Student: Which surface of the target does this nanobody cover?

Tutor: It covers a largely hydrophobic helical face, and the more polar loops beside it, on a DUF1642 domain-containing protein from Lactiplantibacillus plantarum. Every structure and binding outcome we discuss is computed, and none comes from an experiment.

Student: The target sequence is: MKVCNREPLESEQFNSSEEQAKKLGIIRYRGHWYFPTSSGDQEVLNGDWIVNKSNSGTCIMTDEEFQQQYAGLPVIPKAVADWIERGKSEYIDLDTALMLIIAARADAPEVTGPSKLIWSTHIADIAIAWSIGYQVEVDK

The starting nanobody is: EVQLVESGGGVVQPGGSLRLSCVASRITVSNYFMAWYRQTPGNQRDWLATIAPSGYRVYADSVKGRFTVSRDNAKNTVYLQMNSLRPEDTALYYCRDFFDPYWGQGTLVTVSS

Predicted structure:
């Protein structure tokens, strides 16, 4: 099976809290949680995933479906995801990107600025994110 | 505020050579992964070469063997030596940090007979 999702993916597992529901637009009706859609409300159970795809909107998945589809995809900060997509658009290959990250780690903190998130991210996660796909960390 | 000023572009015939310069202010180039990019009209910018603080140099396959990145730390300047130029090397050339994009005006290189 080919996994071809190169776009940023945001996902969050539902914990049935009022705070999370309010943040995600999940409504409560007669003791159950629902995500509103244009075709009707979809029930959200504790442990389901709310998955945002940049071209496809939001969908609700069981944990089993999520693991089948996205198991092994790294969760990375948005700044790292943006850097990966920029590098691809600039025709940088993965080998070059990884080599320069390793070099940046060796050159310590005098190497600049917001790039610190890039080289503090586990190298295996960048490799998978670059070649296969990734999920973007939800804001804190 | 970081400033990067590219220069040295011009018109050359195929097979010719040019040396581009990138003078930096407000940063010390030897502490950064300084890189060269180029852009043709209607296209994305292409990465060409990077020089690491250690002096390690990395090149895109399209320019390996023809282009050389270097720097002069005393002048806070990065260079791109371009040899065996081809018409497809015609582009606007930029320098910047590989990891943190900040674009200057660029310097135009035209390769035509």
């Amino acid at each position: 099976m080919k996994v071809c999702n190169r776009e940023p993916l945001e996902s969050e597992q539902f914990n049935s809290s009022e705070e999370q529901a309010k943040k995600l637009g999940i409504i409560r009706y007669r003791g159950h949680w629902y995500f509103p859609t244009s075709s009707g409300d979809q029930e959200v159970l504790n442990g389901d995933w709310i998955v945002n795809k940049s071209n496809s909107g939001t969908c609700i998945m069981t944990d089993e479906e999520f693991q089948q589809q996205y198991a092994g995809l790294p969760v990375i900060p948005k700044a790292v995801a943006d850097w990966i997509e920029r590098g691809k658009s600039e025709y940088i290959d993965l080998d070059t990107a990884l080599m320069l990250i390793i070099a940046a780690r060796a050159d310590a903190p005098e190497v600049t600025g917001p790039s610190k998130l890039i080289w503090s991210t586990h190298i295996a996660d960048i490799a998978i994110a670059w070649s296969i796909g990734y999920q973007v960390e939800v804001d804190k | 505020e970081v400033q990067l000023v590219e220069s040295g572009g011009g018109v050359v015939q195929p097979g010719g050579s040019l040396r581009l310069s990138c003078v930096a202010s407000r940063i010390t180039v030897s502490n950064y992964f300084m890189a060269w990019y180029r852009q043709t009209p209607g296209n994305q910018r292409d990465w060409l070469a990077t020089i690491a603080p250690s002096g390690y140099r990395v090149y895109a396959d399209s320019v390996k063997g023809r282009f050389t990145v270097s720097r002069d730390n005393a002048k806070n300047t990065v260079y791109l030596q371009m040899n065996s130029l081809r018409p497809e090397d015609t582009a606007l050339y930029y320098c910047r940090d590989f990891f943190d994009p900040y674009w200057g005006q660029g310097t135009l290189v035209t390769v035509s007979s």

How do they meet?

Tutor: We number sequentially along each chain, without an antibody scheme. In the binder's CDR3, F99 lies among target W83, L100, I101, A104, S115 and I118. Binder F33 in CDR1, T50 and V58 in CDR2, and F98 in CDR3 also gather around target L100. From the framework, W47 makes a backbone hydrogen bond with target E90.

Student: With that design as the baseline, what does mutating the binder to N31S/S54N/F98T do?

Tutor: This variant is predicted to bind far worse, and it has no reliable placement on the target. In the baseline, binder N31 and S54 only graze the surface, while F98 rests on target I92 and L100. Threonine would cover less of that hydrophobic pair, though the three mutations cannot be judged separately.

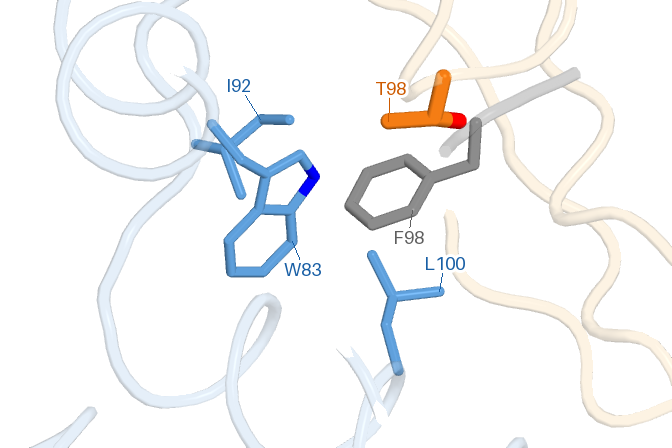
Binder mutation F98T, with the old side chain gray, the new one orange, and target W83, I92 and L100 blue. The close-ups each come from a single predicted structure, whose polar contacts are dashed; the text goes by what most predictions agree on, which may be fewer bonds.

Student: What about F33Y/V58K/F99L?

Tutor: Predicted binding is much worse, with no trustworthy bound arrangement. All three original side chains touch target L100. Adding a hydroxyl and a charge while removing an aromatic ring could spoil that nonpolar cluster, but no single mutation can take the blame.

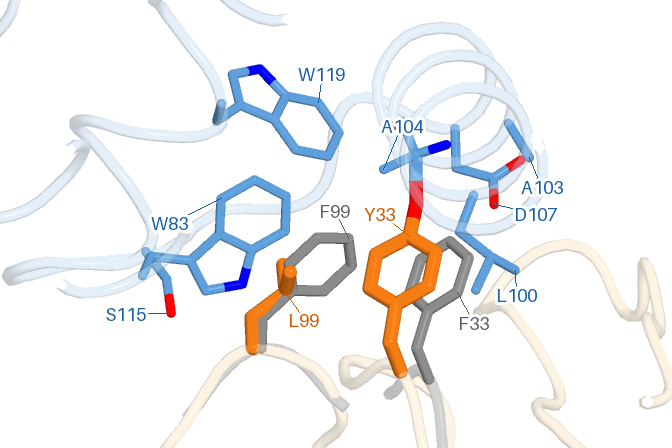
Binder F99L and F33Y, with target residues including W83, L100, A103 and A104.

Student: And T50V/F98Y/D100Y?

Tutor: It too is predicted to bind far worse, and its position is uncertain. Baseline T50 and F98 lean on target L100, and binder D100 hydrogen-bonds to target S115. The variant alters polarity at all three sites, so either packing or hydrogen bonding could suffer.

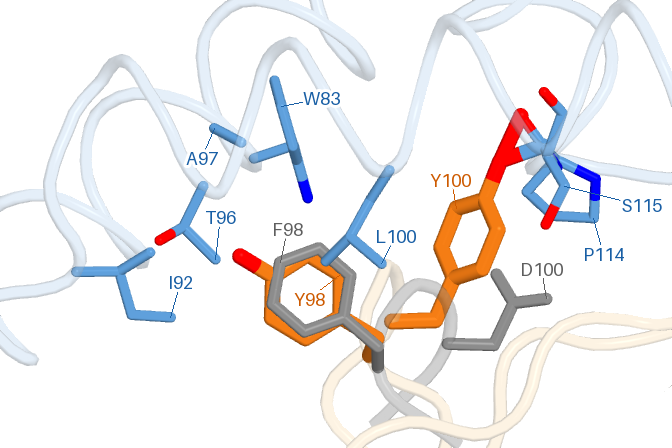
Binder F98Y and D100Y, with target residues including I92, L100 and S115.

Student: What happens with F99T alone?

Tutor: That one mutation is expected to make binding far worse. No convincing complex emerges. A small, polar threonine probably cannot replace the ring that reaches target W83, L100, I101 and I118.

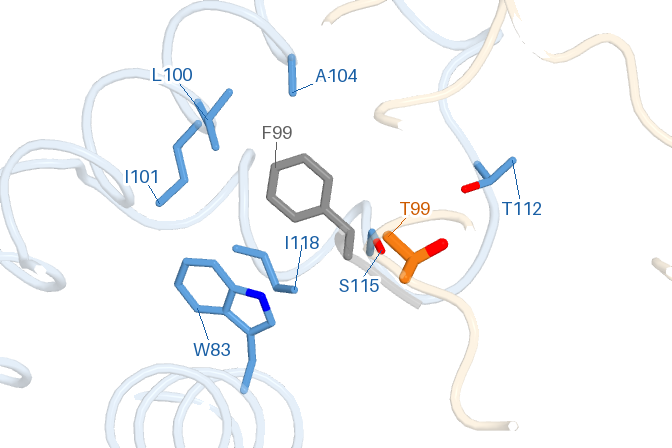
Binder F99T laid onto the baseline's pose, with target W83, L100, I101 and I118.

Student: How does F33L/S54D/F99K compare?

Tutor: It is modelled to bind much worse, without a dependable pose. The binder gives up rings that cover target L100 and A104, lysine brings charge to a hydrophobic site, and aspartate might repel target D107. Any of these could contribute.

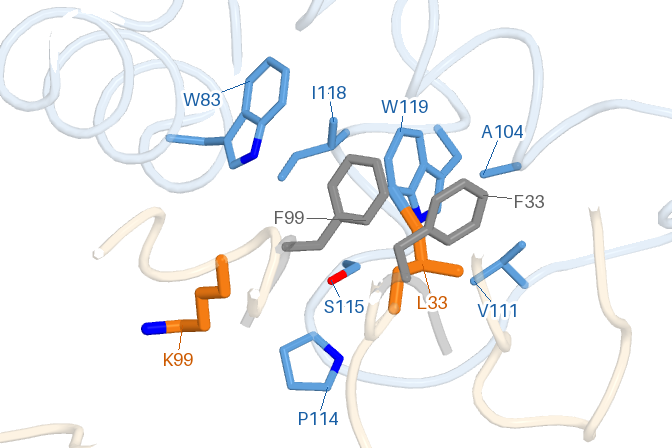
Binder F99K and F33L, with target residues including W83, A104, I118 and W119.

Student: What does F98Y do by itself?

Tutor: It is predicted to bind worse, though the drop is smaller than for T50V/F98Y/D100Y. Its new contacts are uncertain. Tyrosine adds only a hydroxyl, which suggests that the space by target I92 and L100 is poorly suited to an extra polar group.

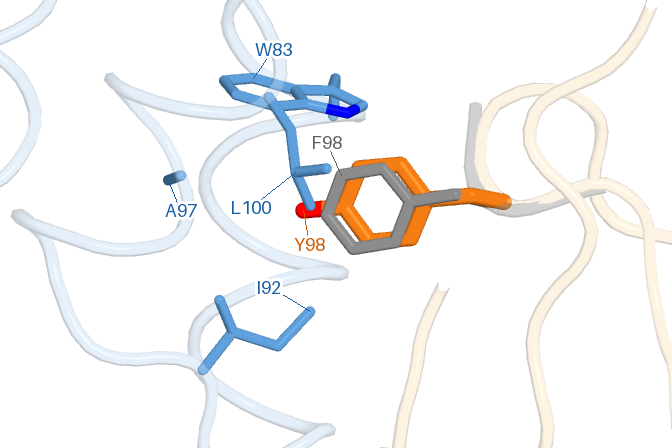
Binder F98Y with target W83, I92, A97 and L100.

Student: And Y32H, in CDR1?

Tutor: This variant is predicted to bind better and becomes the baseline. The tyrosine only brushes target T112, whereas histidine lies against target E110 and hydrogen-bonds to its backbone. Binder N31 also gains a hydrogen bond to E110, while target D107 gains packing from binder F33 and a backbone hydrogen bond from binder S54. The smaller polar ring may let these loops settle closer.

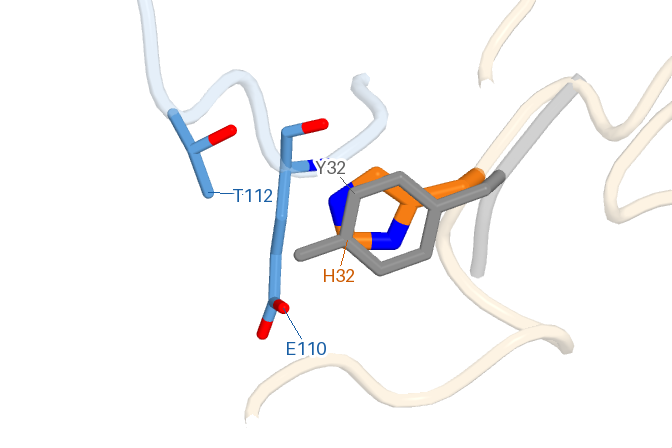
Binder Y32H with target E110 and T112.

Student: With H32 in place, what does F99L do?

Tutor: Binding is predicted to be far worse, and the nanobody finds no clear seat. Baseline F99 touches target W83, I101, A104, I118 and W119, with a backbone hydrogen bond to S115. Leucine is also hydrophobic, so the site seems to need the breadth of an aromatic ring too.

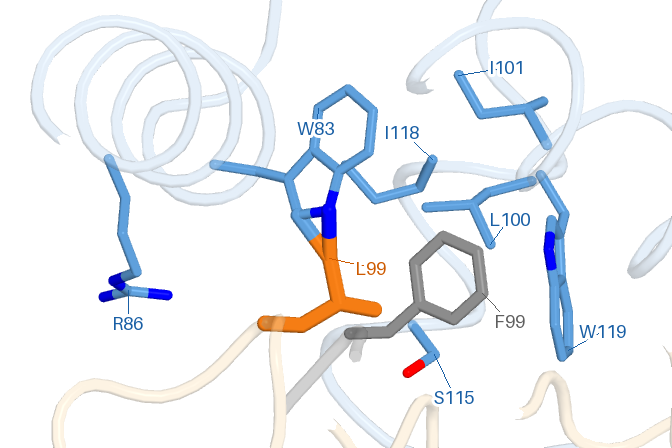
Binder F99L, with target residues including W83, I101, I118 and W119.

Student: How about V58L?

Tutor: It is expected to bind much worse. Binder V58 sits against target M99, and the leucine variant cannot be placed with confidence. That contact does not explain so large a loss from so modest a mutation.

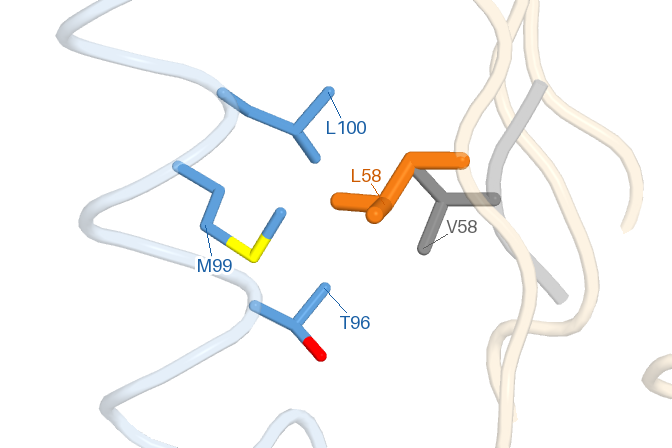
Binder V58L with target T96, M99 and L100.

Student: What comes of P101Q?

Tutor: Far worse predicted binding, with no settled pose. The binder's proline rests against target R86 and also restricts its own backbone. Glutamine may loosen CDR3 just beyond its aromatic residues.

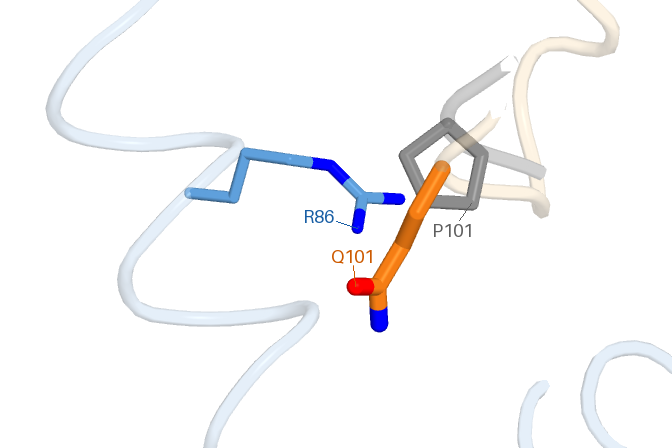
Binder P101Q with target R86.

Student: And next door, Y102H?

Tutor: This is also predicted to bind far worse, leaving the complex poorly defined. Binder Y102 hardly reaches target T112, so direct contacts offer little explanation. It might instead support the shape of CDR3.

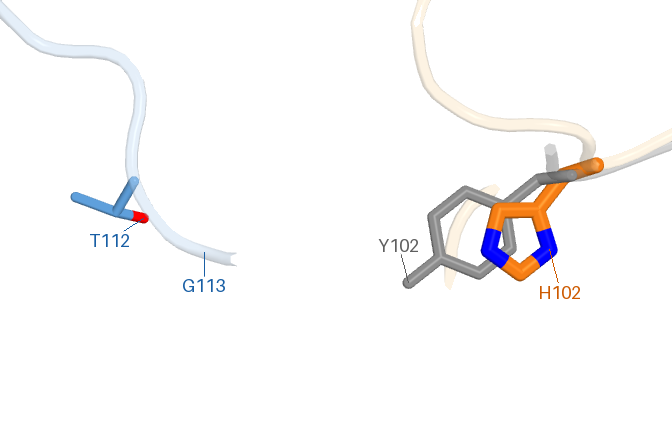
Binder Y102H with target T112 and G113.

Student: What does P53T do in CDR2?

Tutor: It is predicted to bind better, so the baseline now carries Y32H/P53T. Proline simply lies against target D107, while threonine hydrogen-bonds to it and also touches target P109. Offering a donor to that carboxylate plausibly outweighs the contact lost between binder F99 and target I118.

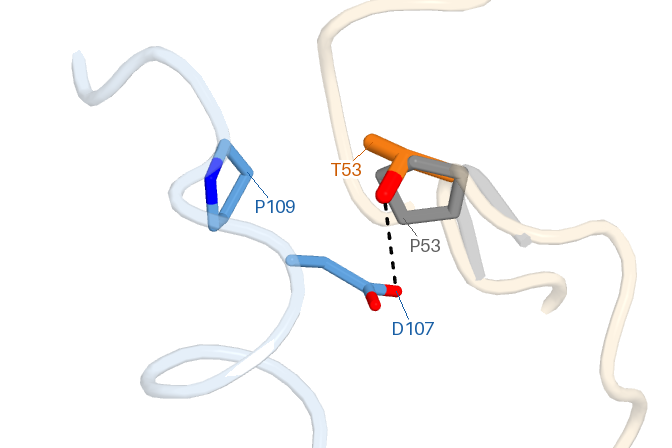
Binder P53T with target D107 and P109.

Student: How does F99D fare on that baseline?

Tutor: The prediction is much worse binding, with no credible placement. The phenylalanine contacts target W83, A104 and W119. Aspartate would probably leave that space unfilled, and burying its charge there would be costly.

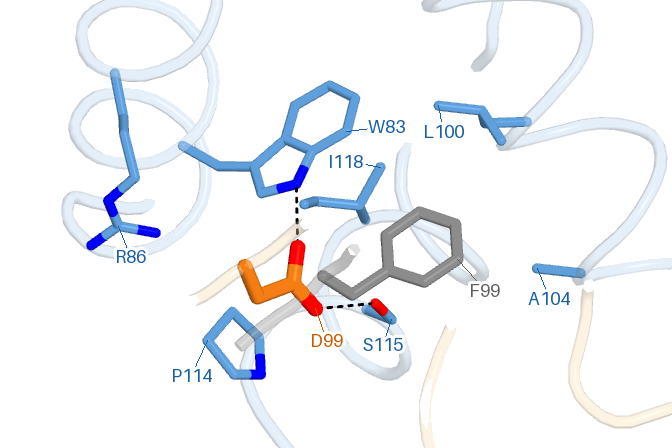
Binder F99D, with target residues including W83, L100, A104 and I118.

Student: And D100I?

Tutor: It is predicted to bind far worse. Binder D100 hydrogen-bonds to target S115 and the backbone of T112 and G113, whereas isoleucine merely skims target P114 and S115. Binder N31 also loses its hold on target E110. Although binder F99 gains packing on target L100 and S115, that apparently cannot replace the polar links to this loop.

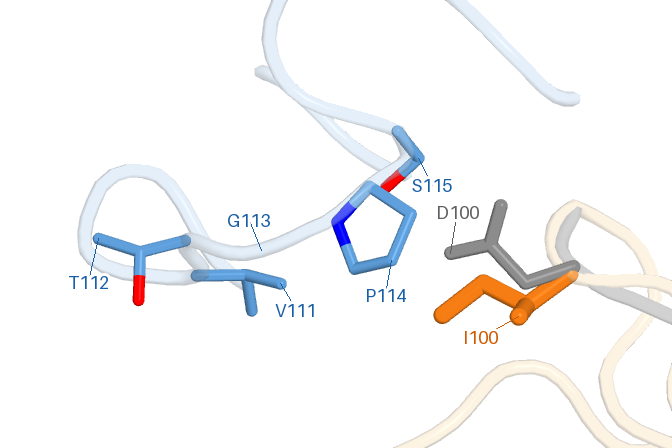
Binder D100I with target V111, T112, G113, P114 and S115.

Student: What about V58Y?

Tutor: Predicted binding is about the same, and the baseline keeps valine. Valine here touches target M99 and L100, while tyrosine keeps only L100. Binder F99 and D100 gain contact with target I118 and V111 respectively, but binder Y56 leaves target M99, and binder D61 approaches the similarly charged target D93. These shifts may cancel. Since tyrosine is tolerated, bulk alone cannot explain V58L.

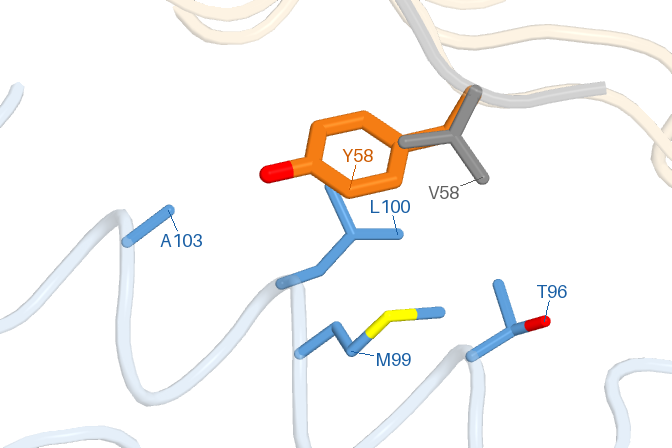
Binder V58Y with target T96, M99, L100 and A103.

Student: What is the effect of F33H?

Tutor: The variant is modelled to bind far worse. Phenylalanine spans target L100, A103, A104, D107 and P109. Histidine hydrogen-bonds to the backbone of target L100 but no longer reaches D107 or P109. Binder H32 also loses its bond to target E110, and binder T53 its contact with P109. The larger nonpolar ring seems to help position its neighbours.

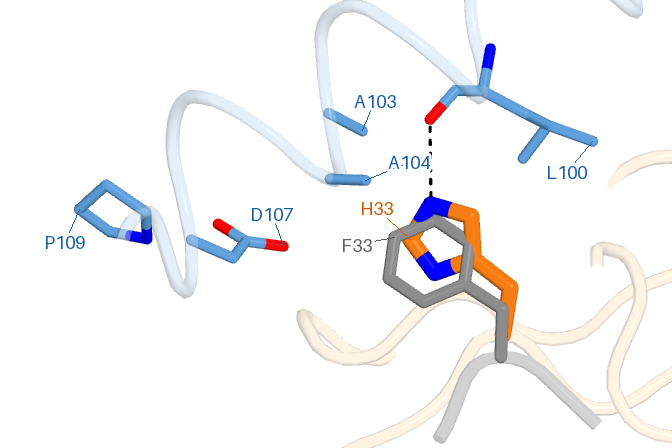
Binder F33H with target L100, A103, A104, D107 and P109.

Student: How about Y56L/R96L/F99W?

Tutor: It is predicted to bind better, and all three mutations join the baseline. Binder W99 keeps the contacts with target W83, A104 and W119 and the backbone bond to S115, and adds packing on target L100, I101, S115 and I118. Binder L56 touches target M99, as tyrosine does.

Binder L96 has no lasting target contact, so arginine's salt bridge to target E90 goes, along with its closeness to the positive target R86. Binder Y37 gains a hydrogen bond to E90, although binder P101 leaves R86 and binder D61 nears target D93. Fuller packing by tryptophan is a plausible cause of the gain, but no variant isolates it.

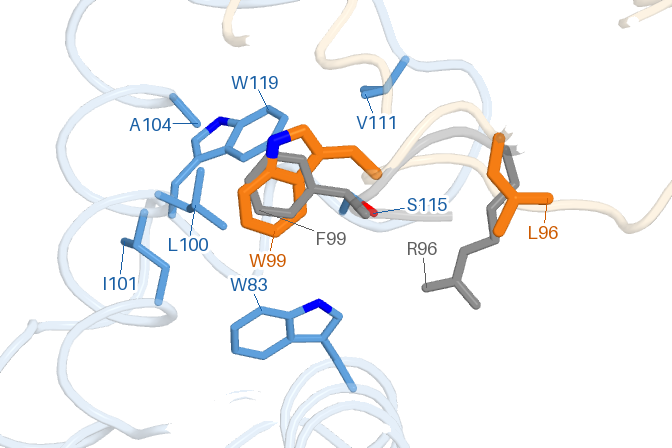
Binder F99W and R96L, with target residues including W83, L100, I101 and W119.

Student: And N31F/D97N/F98L?

Tutor: This variant is expected to bind much worse, and its pose is unresolved. Binder N31 bonds to target E110 through both backbone and side chain, and phenylalanine cannot supply the side-chain bond. Binder D97 scarcely meets E110, while F98 covers target W83, I92 and L100. Losing the amide or the ring could matter, but their shares are unknown.

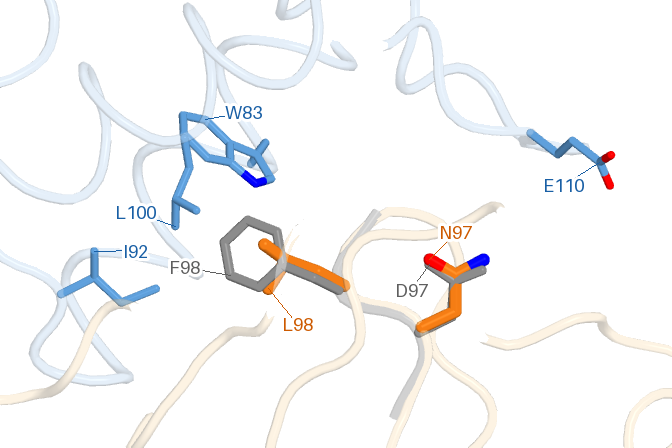
Binder F98L and D97N laid onto the baseline's pose, with target W83, I92, L100 and E110.

Student: Which design comes out best overall?

Tutor: The one carrying Y32H/P53T/Y56L/R96L/F99W. It is predicted to bind far better than the start, with a confidently modelled interface. Its sequence is: EVQLVESGGGVVQPGGSLRLSCVASRITVSNHFMAWYRQTPGNQRDWLATIATSGLRVYADSVKGRFTVSRDNAKNTVYLQMNSLRPEDTALYYCLDFWDPYWGQGTLVTVSS

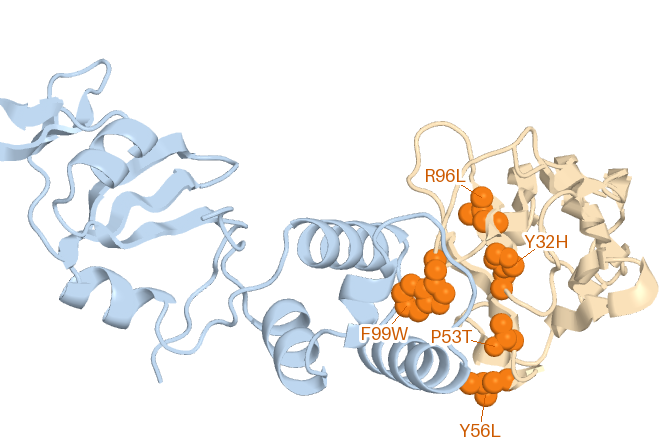
The whole final complex, with the target pale blue, the binder pale orange, and side chains that differ from the start as orange spheres.

Student: So what does this target want from a binder?

Tutor: The predictions favor an aromatic core over target W83, L100 and A104, with phenylalanine at binder positions 33 and 98 and a large ring at 99, tryptophan in the best design. Around it they favor compact hydrogen-bonding side chains: binder N31 and H32 for target E110, binder T53 for target D107, and binder D100 for the target loop at T112 and G113. Framework Y37 and W47 hold target E90, while binder L56 and V58 cover target M99.

They disfavor smaller or charged residues at binder position 99, more polar rings at 33 or 98, and isoleucine in place of the aspartate at 100. V58L, P101Q and Y102H are also predicted to be costly, so a binder residue with little direct contact is not necessarily free to change.